# A nanobody interface with RNA polymerase subunit sigma-70

The target is RNA polymerase subunit sigma-70, a bacterial protein of which the sequence used here may be a single domain.

Target sequence: MTEEQKIKIRRMRLDGNGYKHIASTLILPLSTVKSYCKRNGLVGVGPVVAMNNDVSVQLGLICRNCGKRLKHTAGKKRKVFCSDKCRKQYWNLHNGGKV

Starting nanobody (VHH): EVQLVESGGGLVQAGDSLRLSCTASGRLRSDDVVAWFRQAPGKEREFVSVIELSDGSTDYADSVRGRFSISADSAKNTVYLQMNSLKPEDTAVYYCAVLRFPGGGYDSPGLVFVHWGQGTQVTVSS

Structure prediction before any mutation:
Amino acid sequence: MTEEQKIKIRRMRLDGNGYKHIASTLILPLSTVKSYCKRNGLVGVGPVVAMNNDVSVQLGLICRNCGKRLKHTAGKKRKVFCSDKCRKQYWNLHNGGKV
Amino acid sequence: EVQLVESGGGLVQAGDSLRLSCTASGRLRSDDVVAWFRQAPGKEREFVSVIELSDGSTDYADSVRGRFSISADSAKNTVYLQMNSLKPEDTAVYYCAVLRFPGGGYDSPGLVFVHWGQGTQVTVSS
Repeated sequence: MTEEQKIKIRRMRLDGNGYKHIASTLILPLSTVKSYCKRNGLVGVGPVVAMNNDVSVQLGLICRNCGKRLKHTAGKKRKVFCSDKCRKQYWNLHNGGKV
Repeated sequence: EVQLVESGGGLVQAGDSLRLSCTASGRLRSDDVVAWFRQAPGKEREFVSVIELSDGSTDYADSVRGRFSISADSAKNTVYLQMNSLKPEDTAVYYCAVLRFPGGGYDSPGLVFVHWGQGTQVTVSS
């Protein structure tokens, strides 16, 4: 799976989509989508998945855009994004491509 | 699979102390993150405290800073929340959560499993 496909799976799960709908929409095997979600903390009913993501972002543990683990450096402000690429991608999607 | 049991809740008076425990069914991993959240009736769940087991670093919500203290006992697979100078505003169901990174592998790096306990009621009367 590409990184783009992983981000799309994550976004669709956070929006409350079931595995079958995600698999058909992204043209991926159902087992591939299920396995990815099981390994990546996206298991359960949609509201629970969204809550778990919000908690993880609130604690500064995962990138707000891609869900990758953030490394915290003691004495520094907690990051919200793992890279400038993820920050730009996140804001492009939420701001309609402004700038 | 990690299962969590919270304990130590109860009914207390304002100014009292309580210690909550969160015990994991399996071993807590050295890179686990353990947090306490609470939810009062009719309110959204809110962050209370967090400990990163890797280096022991902690953080607190401003509403509890200086009154609550989080700690871990890895030998007992348990995380504690010491709650001092309790106020009626602290009345809530308290939940612990273990945030566990799945470990190596390309698909897993930076993603997190969240395992919730069932909660323990804390009631602080004036």

The site combines a largely nonpolar stretch, including target M51, V55, L59 and L61, with the polar N40 and N52 and the basic R39, R69 and R78. Initially, hydrophobic side chains from the binder's framework and complementarity-determining regions (CDRs) cover the nonpolar stretch, while its acidic residues pair with the arginines. Numbering is sequential along each chain, not by an antibody scheme. All structures and binding effects here are computed rather than measured, and may be mistaken.

## The arginines and the neighbouring loops

Trial 1 combines E52D with Y106A, and predicted binding is essentially unchanged. The shorter acid at binder position 52 trades a salt bridge with target R78 for one with R69, while position 106 has no lasting contact in either form. The pose moves, with gains and losses elsewhere that may cancel, and the starting design stays.

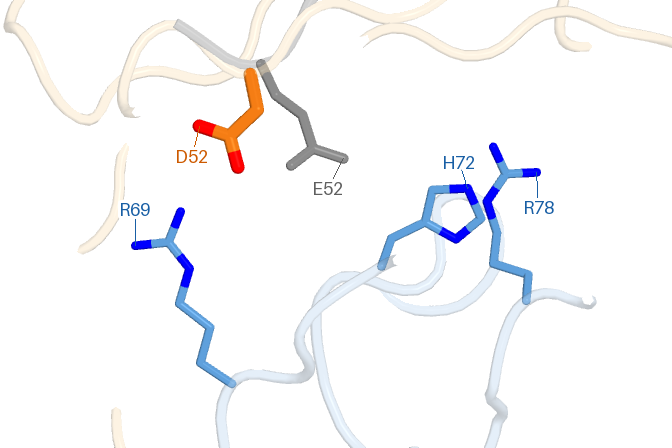
E52D near target R69, H72 and R78, with the old side chain gray, the new one orange and target residues blue. Throughout, dashed lines are the polar contacts of just the one model drawn; some don't hold up in repeat predictions, and the text doesn't count them.

In trial 2, V33F with Y106D is inferior by the score. Binder V33 originally rests against target L61, where phenylalanine may be too bulky. The variant cannot be placed reliably, however, so neither edit can be singled out.

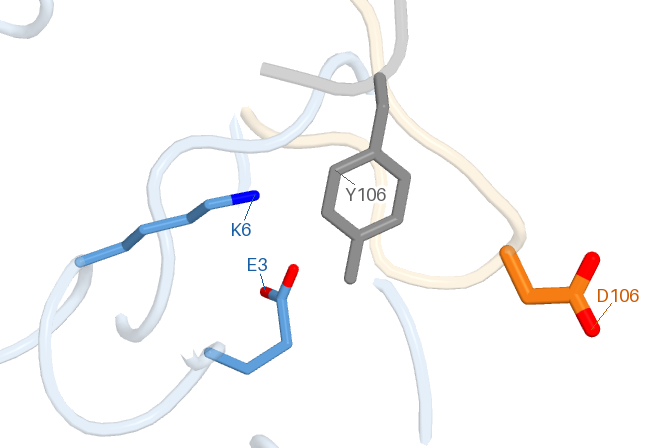
Y106D near target E3 and K6, superimposed on the earlier pose.

The predicted effect of D31Y and G110E, in trial 3, is negative. The first removes the acid paired with target R69, and the second adds a charged side chain where glycine grazes target I62 and G67 to R69. Either could be costly, but the variant's pose is uncertain.

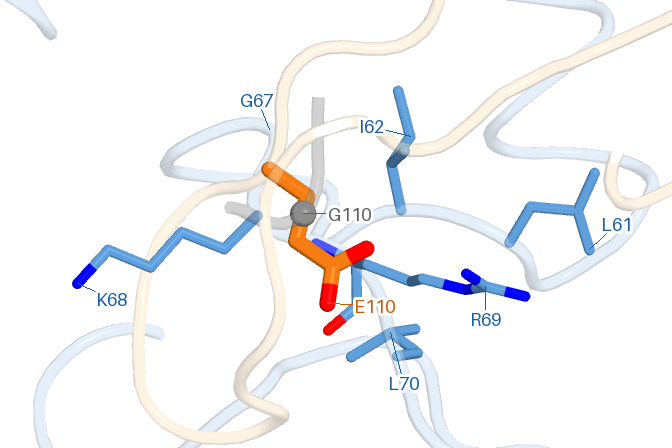
G110E overlaid on the earlier pose, beside target I62, G67, K68 and R69.

Trial 4 pairs F101V with G110L, and predicted binding is weaker. Valine offers less surface than the ring lying against target L61 and R69, and leucine may crowd the space around the former glycine. Without a dependable pose, both explanations remain tentative.

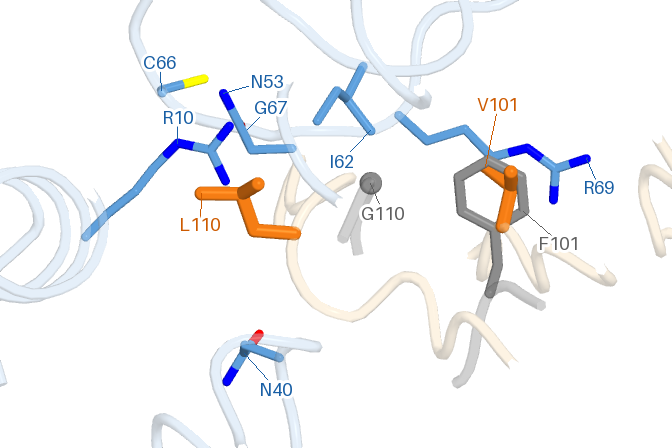
G110L and F101V on the earlier pose, with target N40, I62, G67 and R69.

## CDR3 and the surface around target N52

With S108H and V112P, trial 5 is superior by the score, and both edits are carried forward. Binder V112 contacts target I62, whereas P112 meets S56 in a shifted pose that also brings binder A35 onto target L59 and binder E52 into a salt bridge with target R69. Position 108 has no persistent contact before or after. Proline may help by restricting the loop's shape, though its contribution is not isolated.

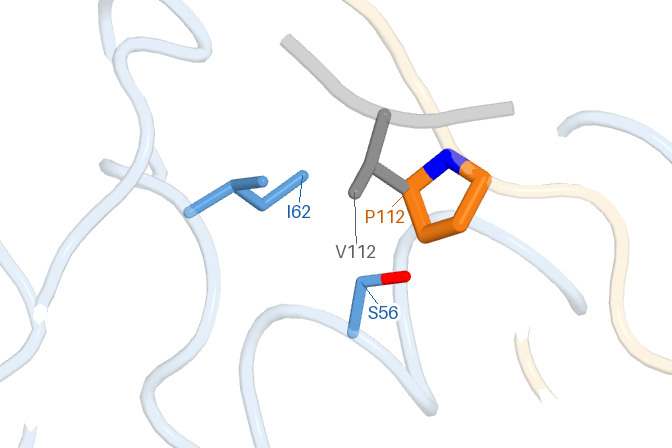
V112P with target S56 and I62.

Trial 6 adds P109I and F113Q, and predicted binding is stronger, making this the best design so far. Where binder F113 leans on target V48, glutamine forms hydrogen bonds to target N52 and the G41 backbone. Binder V114 also gains contact with target M51. Position 109 remains marginal, so an amide matched to polar partners is the likelier explanation, although the edits are not separated.

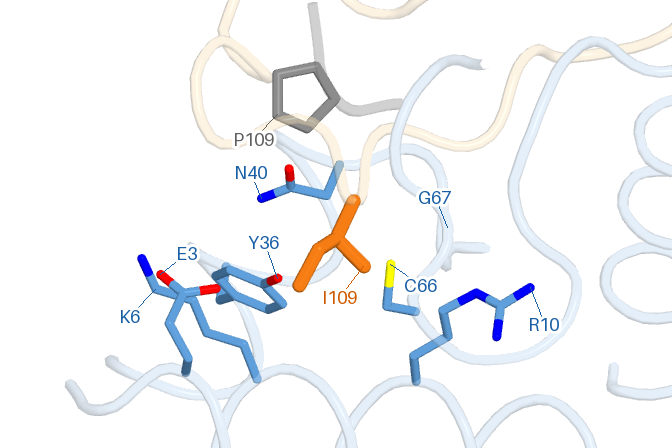
P109I near target N40, C66 and G67.

L99S with F101Y, in trial 7, has a strongly negative predicted effect. Serine removes the hydrocarbon with which binder L99 covers target V55 and L59, while tyrosine adds a hydroxyl to the ring beside target R69. Lost hydrophobic burial is plausible, but no trustworthy pose emerges to support it.

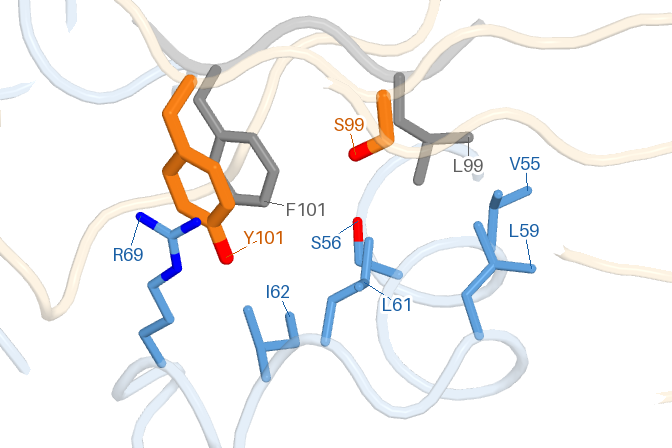
L99S and F101Y with target V55, L59, L61 and R69.

Trial 8 makes the single edit L111I, which is inferior by the score. Leucine fits among target G41, L42, V49, N52 and N53. Isoleucine keeps the backbone hydrogen bond to target N40 but loses G41 and V49, and binder Q113 loses its hydrogen bonds. Since these side chains are isomers, branching closer to the backbone appears to suit the pocket less well.

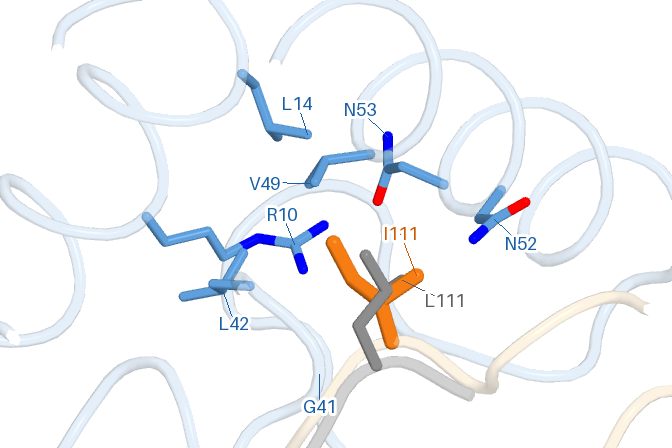
L111I among target G41, L42, V49, N52 and N53.

## Around target L59, L61 and R69

Predicted binding is much weaker with V33Y alone, in trial 9. Tyrosine retains valine's contact with target L61 and adds a hydrogen bond to R69, but that arginine's salt bridge with binder E52 disappears, as do the hydrogen bonds of binder Q113. The large ring seems to gain a local interaction by disturbing the wider interface.

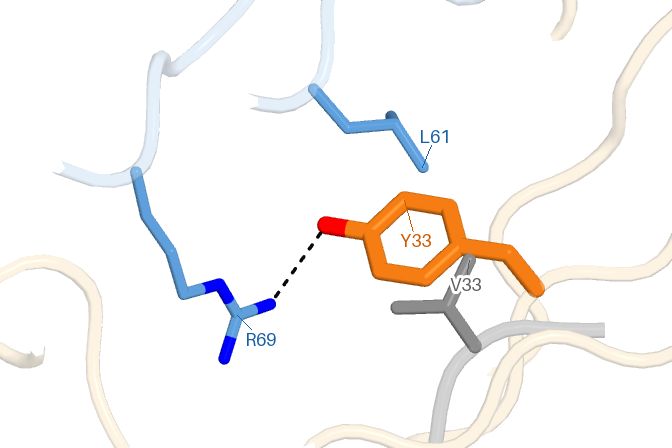
V33Y beside target L61 and R69.

Trial 10, combining A35L and F101E, is far inferior by the score. Binder A35 already reaches target L59, so leucine may overfill that space. Glutamate could in principle pair with target R69, but it sacrifices the ring that lies against it. The variant's placement is too uncertain to distinguish these effects.

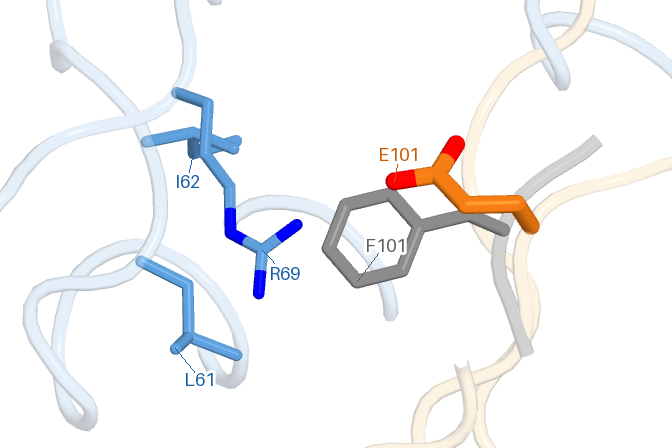
F101E superimposed on the earlier pose, near target L61, I62 and R69.

For G110Y, in trial 11, the predicted effect is negative. Glycine only skims target N40, I62 and G67, whereas tyrosine settles against R69. Meanwhile, binder Q113 and V114 lose their hydrogen bonds to target N52, and V114 leaves target M51. Together with the earlier glutamate and leucine variants, this suggests that the loop benefits from glycine's small size or flexibility.

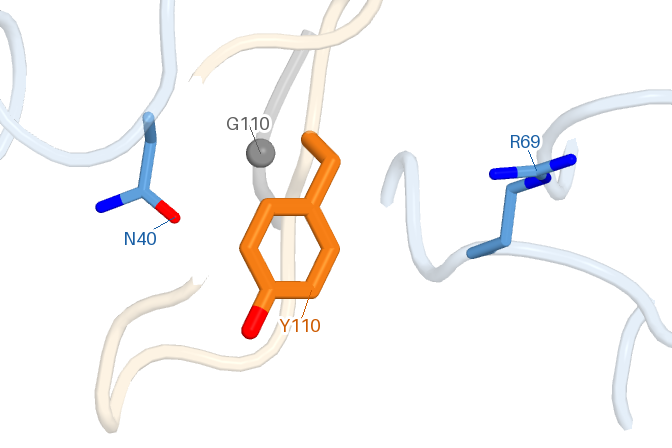
G110Y with target N40 and R69.

## The CDR3 loop near target N40

Trial 12 introduces D59Q and H108Y, and predicted binding is far weaker. Neutralizing binder D59 removes its salt bridge with target R78. Position 108 goes from glancing contact with target R69 to resting on N40, while binder E52 loses its bridge to target R69 and binder Q113 its bond to target G41. Both lost charge and loop rearrangement may contribute.

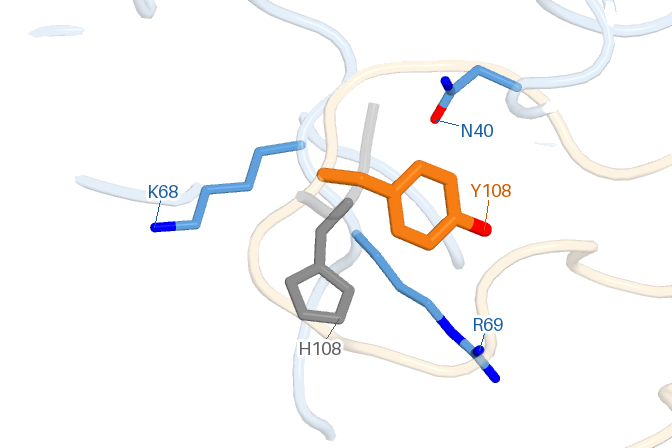
H108Y near target N40, K68 and R69.

In trial 13, H108Y accompanies Q113L, with a strongly negative predicted effect. Binder Y108 replaces histidine's light contact with hydrogen bonds to the backbones of target N40 and R69. Leucine, however, cannot reproduce glutamine's bonds to target G41 and N52, and binder E52 again parts from target R69. The new bonds apparently do not compensate.

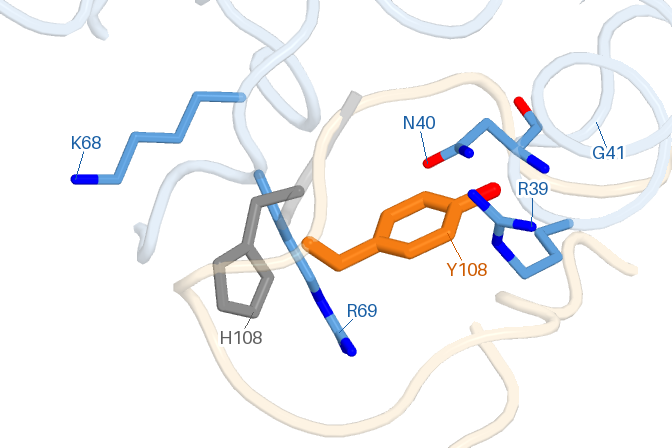
H108Y with target R39, N40, G41 and R69.

D59T with H108W makes trial 14 far inferior by the score. Threonine reduces the salt bridge with target R78 to a hydrogen bond, while tryptophan engages target R39 and N40. As in both tyrosine variants, binder E52 loses target R69 and binder L99 loses target V55. This recurrence suggests that a large aromatic at 108 pulls the interface out of register, although it is never tested alone.

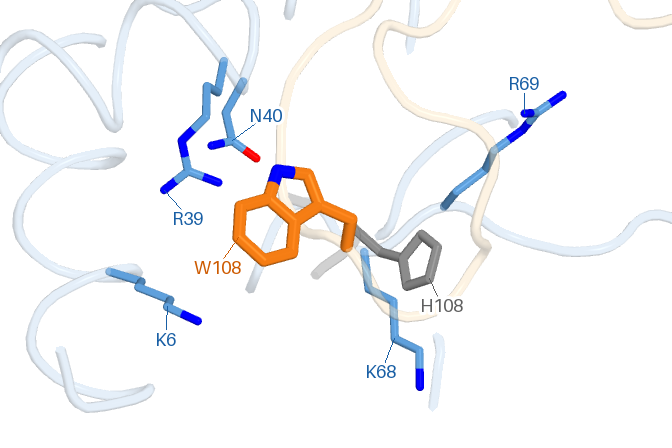
H108W near target R39, N40 and R69.

Trial 15 combines H108P with L111F, and predicted binding is much weaker. Proline, like histidine, only brushes target R69. Phenylalanine reaches target L14 but gives up leucine's contacts with target V49, N52 and N53 and the backbone bond to N40. This is consistent with a pocket shaped for leucine, though proline could also distort the loop.

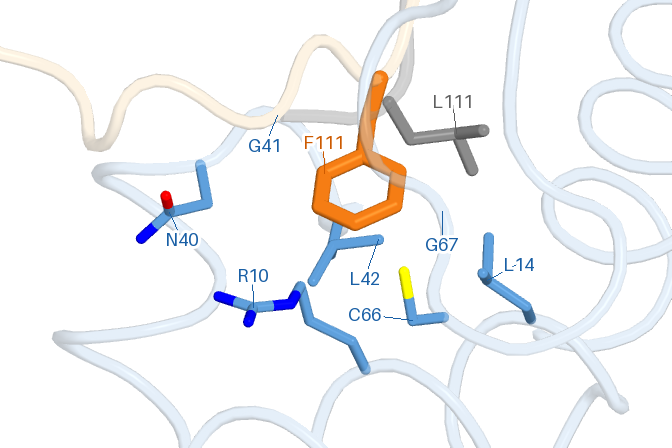
L111F among target L14, N40, G41 and L42.

## Along CDR3 and its margins

The predicted effect of D107E and V114S, in trial 16, is negative. Neither acid at binder position 107 holds a stable contact. Serine keeps the backbone hydrogen bond to target N52 and adds another, but forfeits valine's packing against target M51, N52 and V55, while binder W116 also loses M51. Nonpolar coverage may matter more here than extra hydrogen bonding.

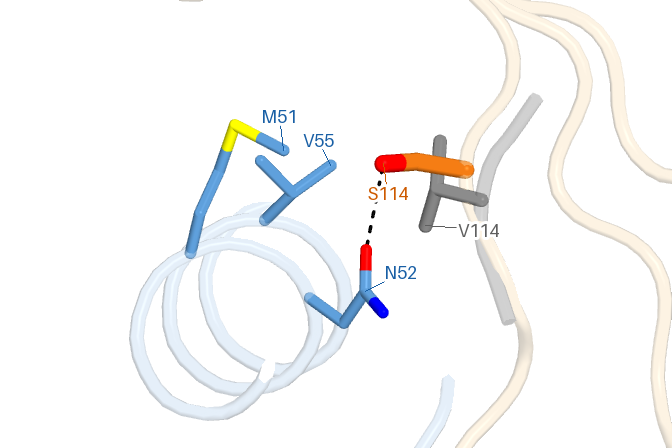
V114S beside target M51, N52 and V55.

Trial 17 makes the single edit I109G, and predicted binding is stronger, so it joins the best design so far. Isoleucine only grazes target N40, C66 and G67, and glycine makes no sustained contact. The contacts do not explain the gain, although glycine might let the loop adopt a less strained shape.

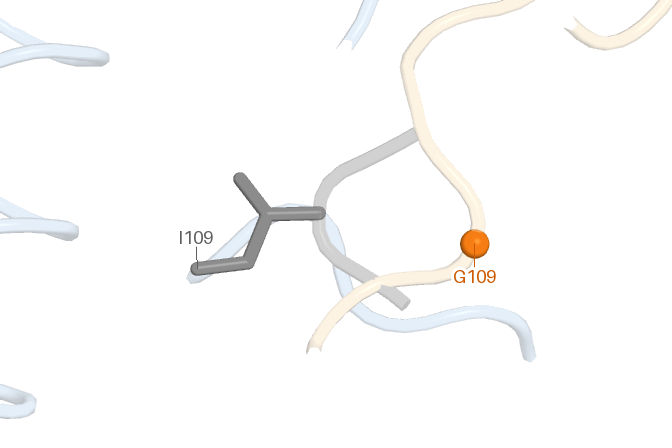
I109G with the old binder overlaid on the new pose and no target residue close enough to draw.

Y106W with P112T, in trial 18, is far inferior by the score. Binder Y106 has no regular partner, whereas P112 lies against target S56. Threonine may release a useful backbone constraint, or tryptophan may be hard to accommodate, but the variant has no well-defined pose from which to judge.

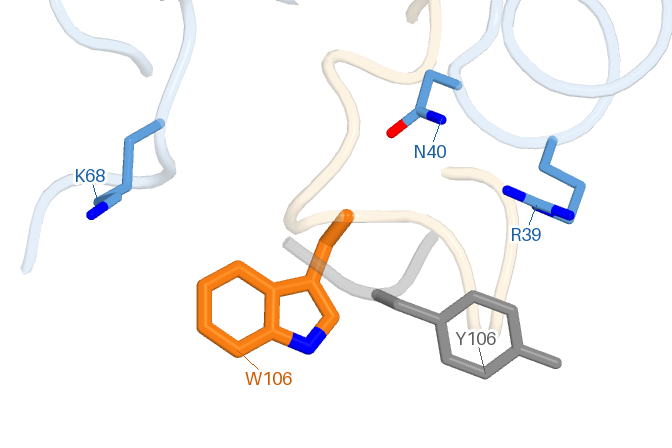
Y106W on the earlier pose, near target R39, N40 and K68.

Trial 19 pairs H108D with Q113A, and predicted binding is weaker. Alanine loses glutamine's hydrogen bonds to target G41 and N52. In an altered pose, position 108 exchanges its backbone bond with target R69 for contacts along target G18 to H21, and binder F101 leaves target L61 and R69. The new patch seems a poor substitute, though either edit could drive the move.

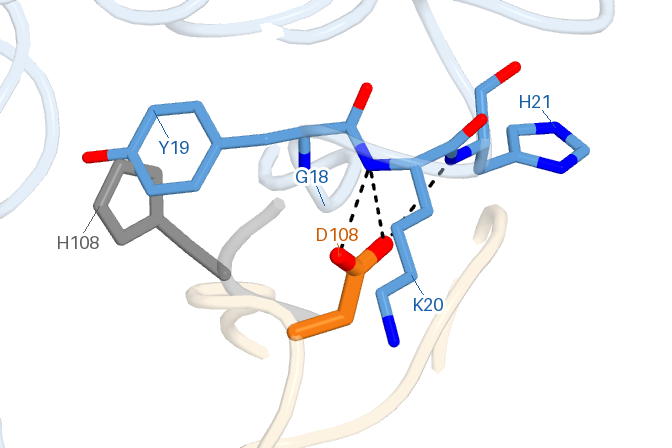
H108D with target G18, Y19, K20 and H21, the old binder overlaid on the new pose.

## The interface as a whole

The overall best design comes from trial 17. It carries S108H, P109G, V112P and F113Q relative to the start and is far superior by the score, with moderate confidence in its predicted interface.

Final nanobody: EVQLVESGGGLVQAGDSLRLSCTASGRLRSDDVVAWFRQAPGKEREFVSVIELSDGSTDYADSVRGRFSISADSAKNTVYLQMNSLKPEDTAVYYCAVLRFPGGGYDHGGLPQVHWGQGTQVTVSS

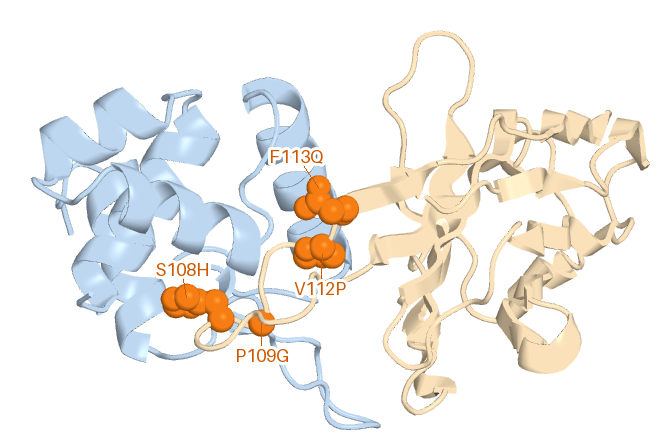
The whole final complex, with the target pale blue, the binder pale orange and side chains that differ from the start as orange spheres.

The predictions favor a hydrophobic face over target M51, V55, L59 and L61, supplied by binder F37, F47, V50, L99, F101, V114 and W116, with small residues at 33 and 35. Beside it, they favor acids at binder 52 and 59 to meet target R69 and R78. In CDR3, the preferred combination is glycine at 109 and 110, leucine at 111 for the pocket around target L42 and V49, proline at 112, and glutamine at 113 to bond with target G41 and N52.

The predictions disfavor bulk at binder 33 and 110, a reshaped side chain at 111 and, on the less direct evidence of paired edits, serine at 99 or 114 and aromatics larger than histidine at 108. Above all, they favor preserving the existing network over gaining a local contact at its expense.